Student: What are we starting from, and how does the binder sit?

Tutor: The target is the Holliday junction resolvase RuvC from Enemella dayhoffiae.

Student: I have this target sequence: MIGIDPSLTATGICTTAGDLITLRSTPTAGGLPEELARIEALTGRILAHADGADVAVIEAPSFGQSRQGGEHIRAGLWWMIVAALTHADISTVRVPPAALKKFATGRGNATKPDMRMALYQRASIDCRDDNQVDAFWLRQIGLHHLDHPDAIRLPATHLVGLAKVDWPIPDACPF

And this starting minibinder: MPIPPEDQIKAYTRMRAVARTAKRLGELDIEALKKLYLEALESPEGLERLKKAYWRAVEEEKRRRQ

The two are predicted to dock like this:
Amino acid sequence: MIGIDPSLTATGICTTAGDLITLRSTPTAGGLPEELARIEALTGRILAHADGADVAVIEAPSFGQSRQGGEHIRAGLWWMIVAALTHADISTVRVPPAALKKFATGRGNATKPDMRMALYQRASIDCRDDNQVDAFWLRQIGLHHLDHPDAIRLPATHLVGLAKVDWPIPDACPF
Amino acid sequence: MPIPPEDQIKAYTRMRAVARTAKRLGELDIEALKKLYLEALESPEGLERLKKAYWRAVEEEKRRRQ
């Protein structure tokens, strides 16, 4: 189980061992070939951490939030990650941002400080990197879905949002 | 009696994990895995056997990382 919070500059990962890391990537001043090479390299680094994972839990992109542009590049990175995970035969689970917030805090409109506080209160982890915080909670969604032994205990009101997660629908042999 | 749909979704994902671990260990037995999955879809007792197999796969993966 791996949690992935995609970002062009600071991707958050909760690894299969439960470690919190940030994958940094510097914006390029180059053209299309340099931009493509950047997102391909970032995708490759993400996939290296996903090796041996049974499930990858990824946050869905936010729609219409940026007035500065770049939404097409962020969407492109997101789909490149999903395509690479699929080609590696890693089950991929998409989580809406509001579902992630509801799971961690009990509220779908939780703030970044609320997400950090939930992590501190429930797991005794003092993490100031919001991308790592979100990645932790993404992995926990997958752990809870499977009743994994590393799932931390959460109130039943937090678990209601799991029904909104797009779990893999069985339409073929799982192996 | 079929299990609830949400339990079917969990069984699918658990079976993928069990099969992946078995393949990595060179212990892949397709007929045994088919039986385990079909029994899980049919009864609560089958679901529990699959959950135990999943937990064994989790422990095996933890040992490999140590």

Tutor: All structures and outcomes here are model predictions, so experiments might show something different. The binder's first helix lies against target Asp89, Leu146 and Trp167. Its second meets target Pro174 and Phe175, and its third follows the target's stretch from Leu146 to Asp150. Each round edits the parent, the best design so far.

Student: What does Y54D do, in the third helix?

Tutor: It is predicted to destabilize the complex. Binder Tyr54 rests on target Leu146 and His148, while the variant has no reliable pose. A short, charged aspartate is probably a poor substitute for a ring covering leucine.

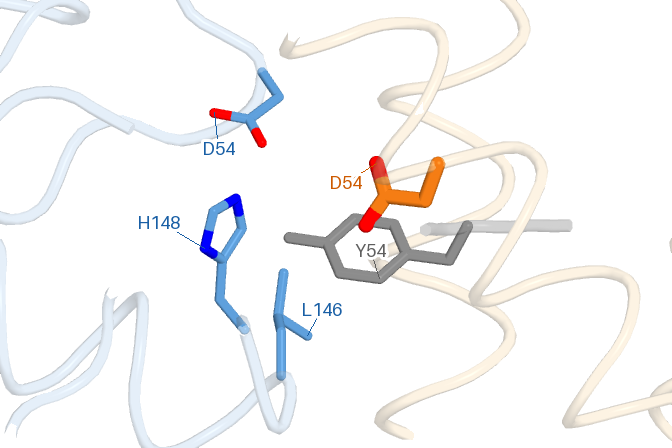
Y54D beside target Leu146 and His148, with the old side chain gray, the new one orange and target residues blue. In every panel, a dashed line is a polar contact in that particular model; only those that persist from model to model count as bonds in the text.

Student: What about R14K/R20E/Y37F/Y54G, across all three helices?

Tutor: That is predicted to destabilize the complex severely, and its placement becomes uncertain. In the parent, Arg14 forms a salt bridge with target Asp147, Arg20 hydrogen-bonds to target Asp89's backbone, and the two tyrosines supply packing. Glycine removes a ring and glutamate reverses a charge, but no single edit can be blamed.

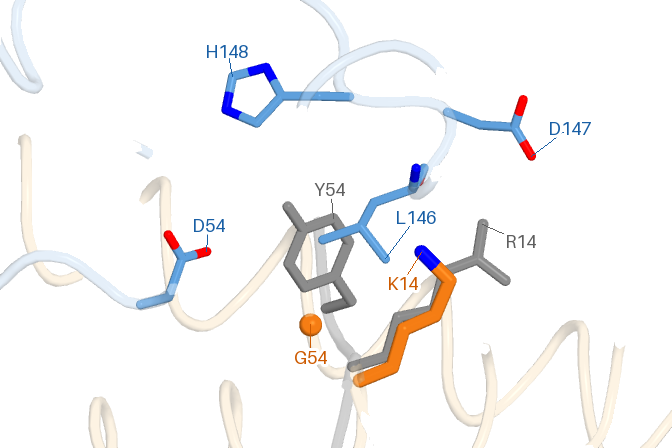
R14K and Y54G, overlaid on the parent's pose, near target Leu146, Asp147 and His148.

Student: And R14I/R16Y, in the first helix?

Tutor: A large destabilization is predicted, again without a dependable pose. Binder Arg14 and Arg16 pair with target Asp147 and Asp89 respectively, and Arg16 also hydrogen-bonds to target Ser91. Neither replacement can form a salt bridge, which may matter.

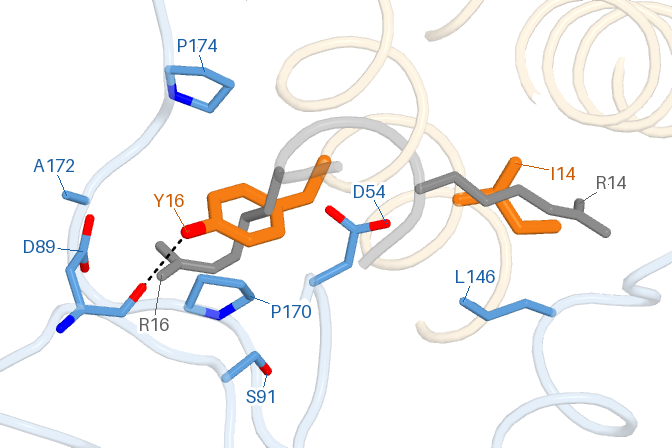
R14I and R16Y with target Asp89, Ser91 and Leu146.

Student: How does Y12I/A17R/Y54V/V58N fare?

Tutor: It is predicted to destabilize the complex greatly. In the parent's first helix, Tyr12 lies on target Pro170 and Pro174, and Ala17 on target Asp54. In the third, Tyr54 and Val58 cover target His148. Losing rings and greasy surface could hurt, but the variant's pose is too uncertain to tell.

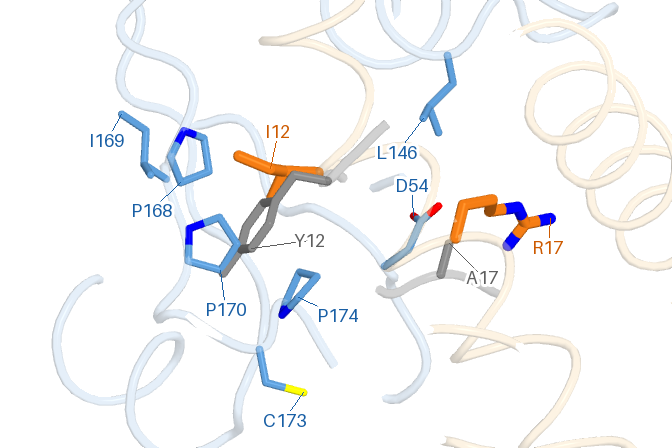
Y12I and A17R near target Asp54, Pro170 and Pro174.

Student: What happens with R14E/R20Q/L33I/K51Y?

Tutor: The complex is predicted to be far less stable, with no trustworthy pose. Glu14 would bring negative charge toward target Asp147, and Gln20 shortens the reach toward target Asp89. Binder Leu33, in the second helix, normally touches target Phe175, while Lys51 in the third only grazes target Asp147. Their effects cannot be separated.

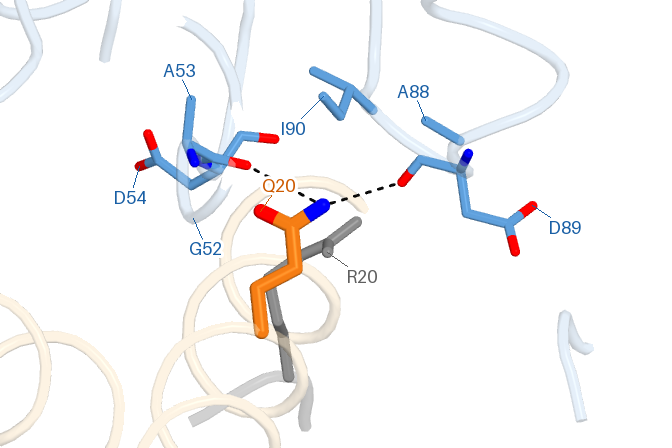
R20Q near target Asp54, Asp89 and Ile90.

Student: And I9V/L33P/Y54D?

Tutor: These are predicted to destabilize it heavily, leaving the pose unresolved. Y54D is already unfavorable alone. Valine also trims the first-helix side chain against target Trp167, and proline may disrupt the second helix where Leu33 meets target Phe175. The parent is still the starting design.

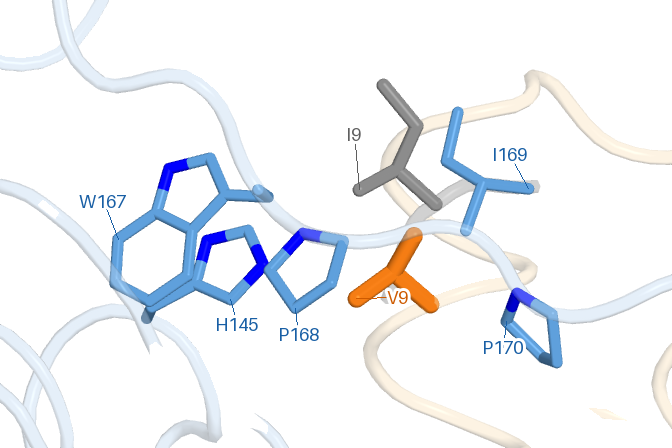
I9V beside target His145, Trp167 and Pro168.

Student: What does P4S/W55Y do?

Tutor: Predicted stability is about unchanged, so the parent stays. Binder position 4, in a loop, has no lasting target contact either way. In the third helix, Tyr55 preserves tryptophan's hydrogen bond to target Asp147's backbone and its contact with target Pro149. Either aromatic donor seems able to do this job.

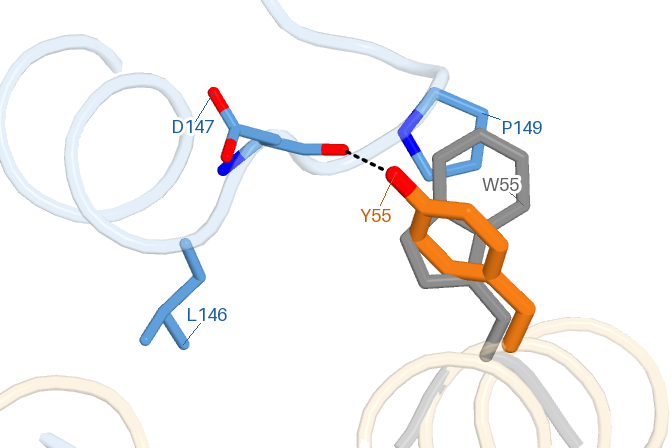
W55Y with target Leu146, Asp147 and Pro149.

Student: How about I9R/R14W?

Tutor: The pair is predicted to stabilize the complex and becomes the parent. Binder Arg9 lies against target Trp167, as isoleucine did. Trp14 keeps arginine's packing on target Leu146 and the hydrogen bond to its backbone. It gives up the salt bridge to target Asp147, but binder Lys10 gains one.

Student: So position 14 needn't be charged?

Tutor: Apparently not. An indole offers both a hydrogen-bond donor and a broad nonpolar face, although either edit could be responsible for the gain.

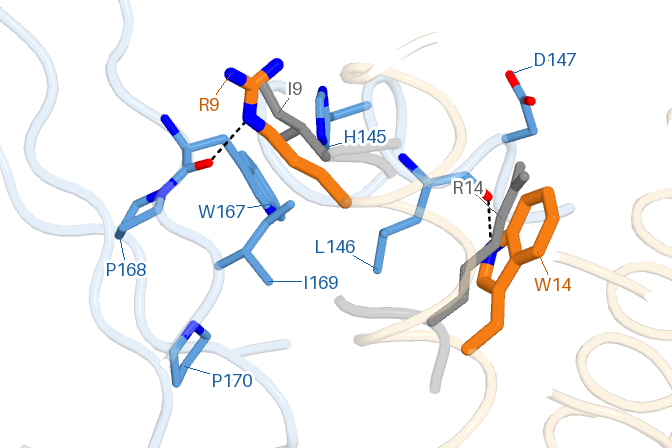
I9R and R14W with target Leu146, Asp147 and Trp167.

Student: What does T13Y do, in the first helix?

Tutor: It is predicted to stabilize the complex substantially, and it carries forward. Binder Thr13 touches only target Leu146. Tyrosine also reaches target Val55, Ser91, Trp167 and Pro168, and hydrogen-bonds to Pro168's backbone. The ring appears to fill a largely nonpolar hollow that threonine leaves open, with its hydroxyl finding a partner. Binder Arg16 also regains its bond to target Ser91, lost in the previous round.

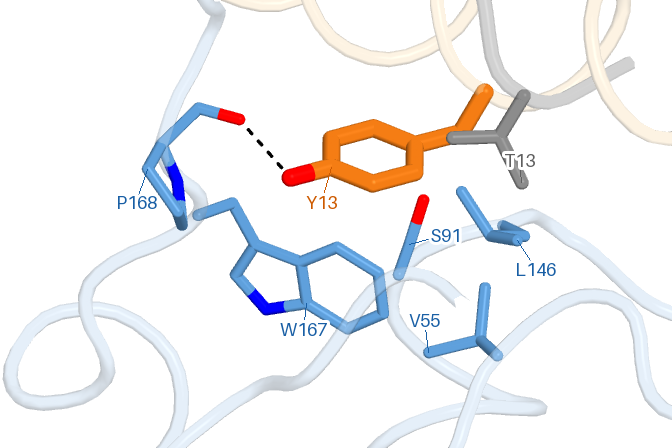
T13Y among target Val55, Ser91, Leu146, Trp167 and Pro168.

Student: And E6I/W14N?

Tutor: A strong destabilization is predicted. In the first helix, Ile6 loses glutamate's hydrogen bond to target His145. Asn14 still touches target Leu146 but no longer bonds to its backbone, and binder Tyr13 slips off that leucine. Asparagine may be too short, though both edits remove a hydrogen bond.

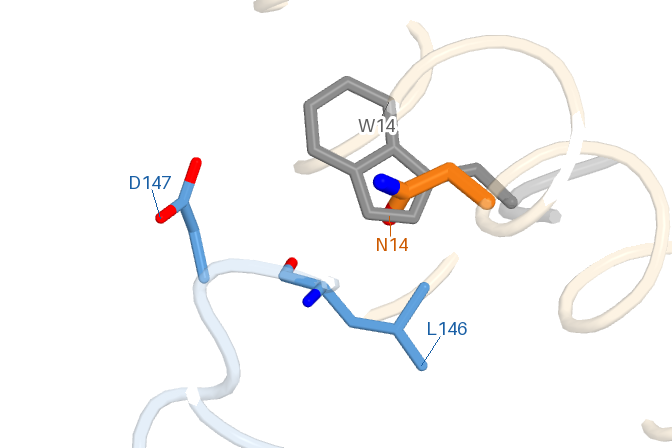
W14N beside target Leu146 and Asp147.

Student: What about Y37N, in the second helix?

Tutor: It is predicted to destabilize the complex. Binder Tyr37 rests on target Pro174, whereas asparagine merely brushes target Ala172 and Cys173. Binder Tyr12 and Met15 lose Pro174 too. Aromatic rings sit well on proline, and this one may help hold that stretch of the target against its neighbors.

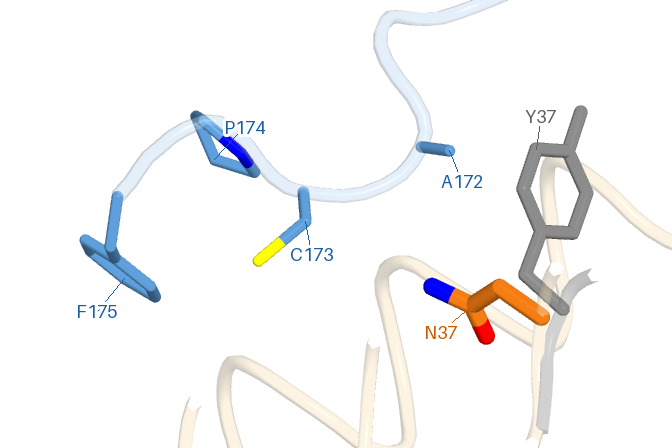
Y37N near target Ala172, Cys173, Pro174 and Phe175.

Student: How does K52E/W55Y/R65L fare, all in the third helix?

Tutor: Together they are predicted to stabilize the complex, making a new parent. Binder position 52 has no persistent target contact before or after. Tyr55 again keeps the bond to target Asp147's backbone. Leu65 retains contact with target Ala17 but loses arginine's hydrogen bond to target Thr16. These contacts don't explain the gain, and W55Y made little difference alongside P4S.

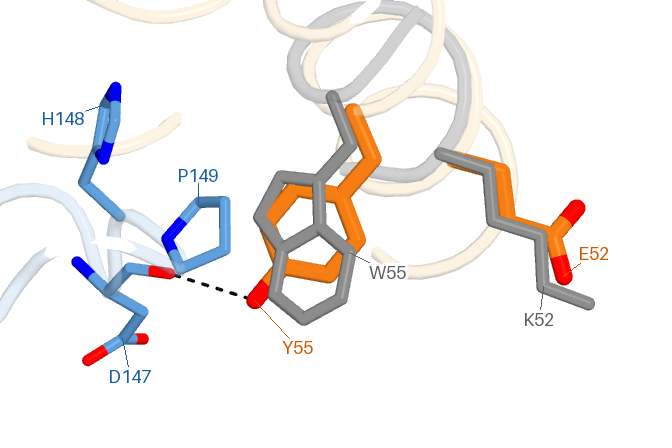
W55Y and K52E near target Asp147, His148 and Pro149.

Student: And M15L/A17G/A19E/E27K?

Tutor: This set is also predicted to stabilize the complex, and is kept. In the first helix, Leu15 keeps methionine's contact with target Phe175 but drops Pro174. Gly17, like alanine, only skims target Asp54. Glu19 reaches target Phe175, which alanine in the parent does not, yet brings a like charge near target Asp89. Loop position 27 stays clear of the target. Binder Tyr13 also adds target Val93 to its contacts. Extra packing may outweigh the repulsion, but no edit is isolated.

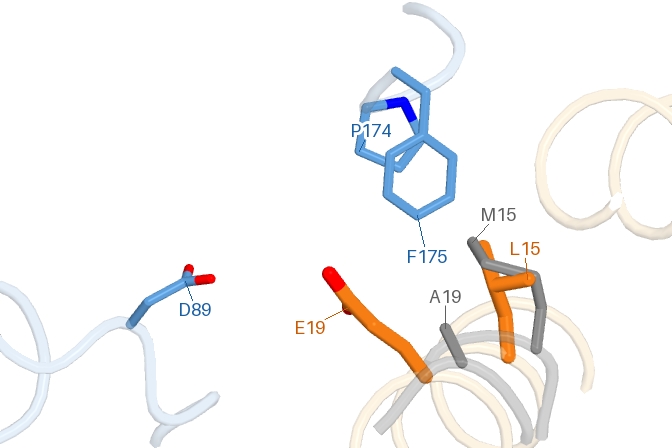
M15L and A19E with target Asp89, Pro174 and Phe175.

Student: What happens with R20W/L38Q?

Tutor: The prediction is a destabilized complex. Binder Trp20 still lies on target Gly52 and Asp54 and adds Ala53, but forfeits arginine's salt bridge to Asp54. In the second helix, Gln38 loses leucine's contact with target Cys173. Either loss could account for the result.

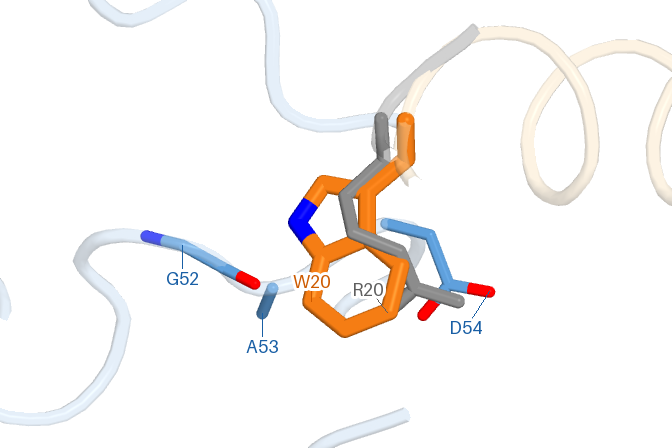
R20W beside target Gly52, Ala53 and Asp54.

Student: And Y13V/W14K?

Tutor: That is predicted to destabilize the complex sharply, and no convincing pose emerges. Valine lacks binder Tyr13's reach and its hydroxyl for target Pro168's backbone, while lysine lacks Trp14's flat face against target Leu146. Losing both rings probably undermines the middle of the interface.

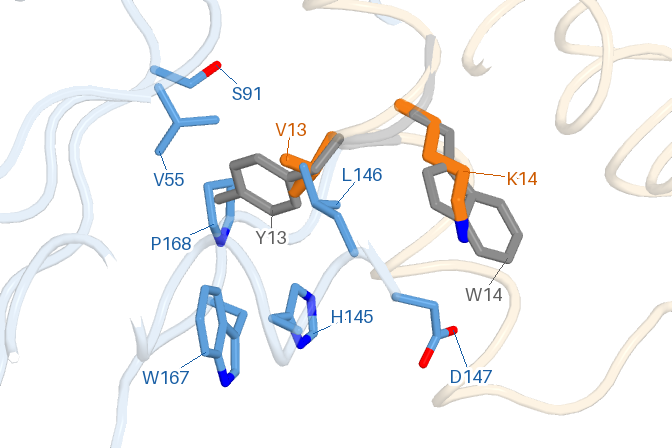
Y13V and W14K with target Val55, Leu146, Trp167 and Pro168.

Student: Which design comes out best overall?

Tutor: The one combining I9R/R14W, T13Y, K52E/W55Y/R65L and M15L/A17G/A19E/E27K. It has a confidently modelled interface and is predicted to form a far more stable complex than the start.

Its sequence is: MPIPPEDQRKAYYWLRGVERTAKRLGKLDIEALKKLYLEALESPEGLERLKEAYYRAVEEEKRRLQ

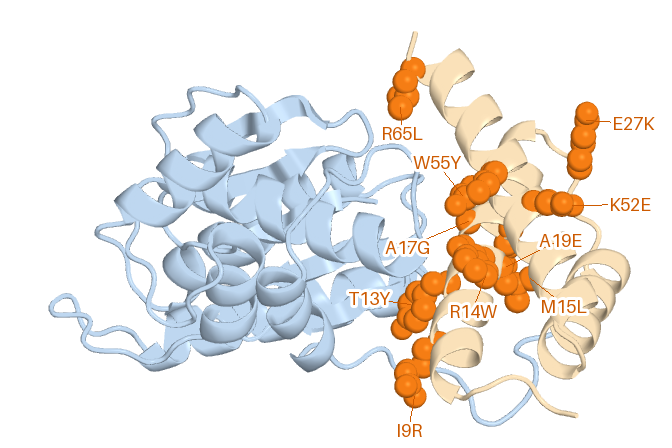
The final complex, with the target pale blue, the binder pale orange and side chains that differ from the start as orange spheres.

Student: So what does this target want from a binder?

Tutor: The predictions favor aromatic side chains that pack and also hydrogen-bond to the target's backbone. The clearest case is binder Tyr13, between target Val55, Leu146 and Trp167, bonding to Pro168. Trp14 does similar work at target Leu146, and tyrosine or tryptophan at binder position 55 serves target Asp147. Single edits also support keeping binder Tyr37 on target Pro174, and Tyr54 on target Leu146 and His148.

Around these, the best design covers target Phe175 with Leu15, Ile30 and Leu33. It pairs binder Lys10, Arg16, Arg20 and Lys62 with target Asp147, Asp89, Asp54 and Asp150 respectively, though none of those pairings is tested alone.

The predictions argue against small polar replacements for the rings at binder positions 37 and 54. With less certainty, since these edits come in groups, they also discourage shrinking Tyr13 or Trp14, removing the positive charge at 16 or 20, and putting proline in the second helix.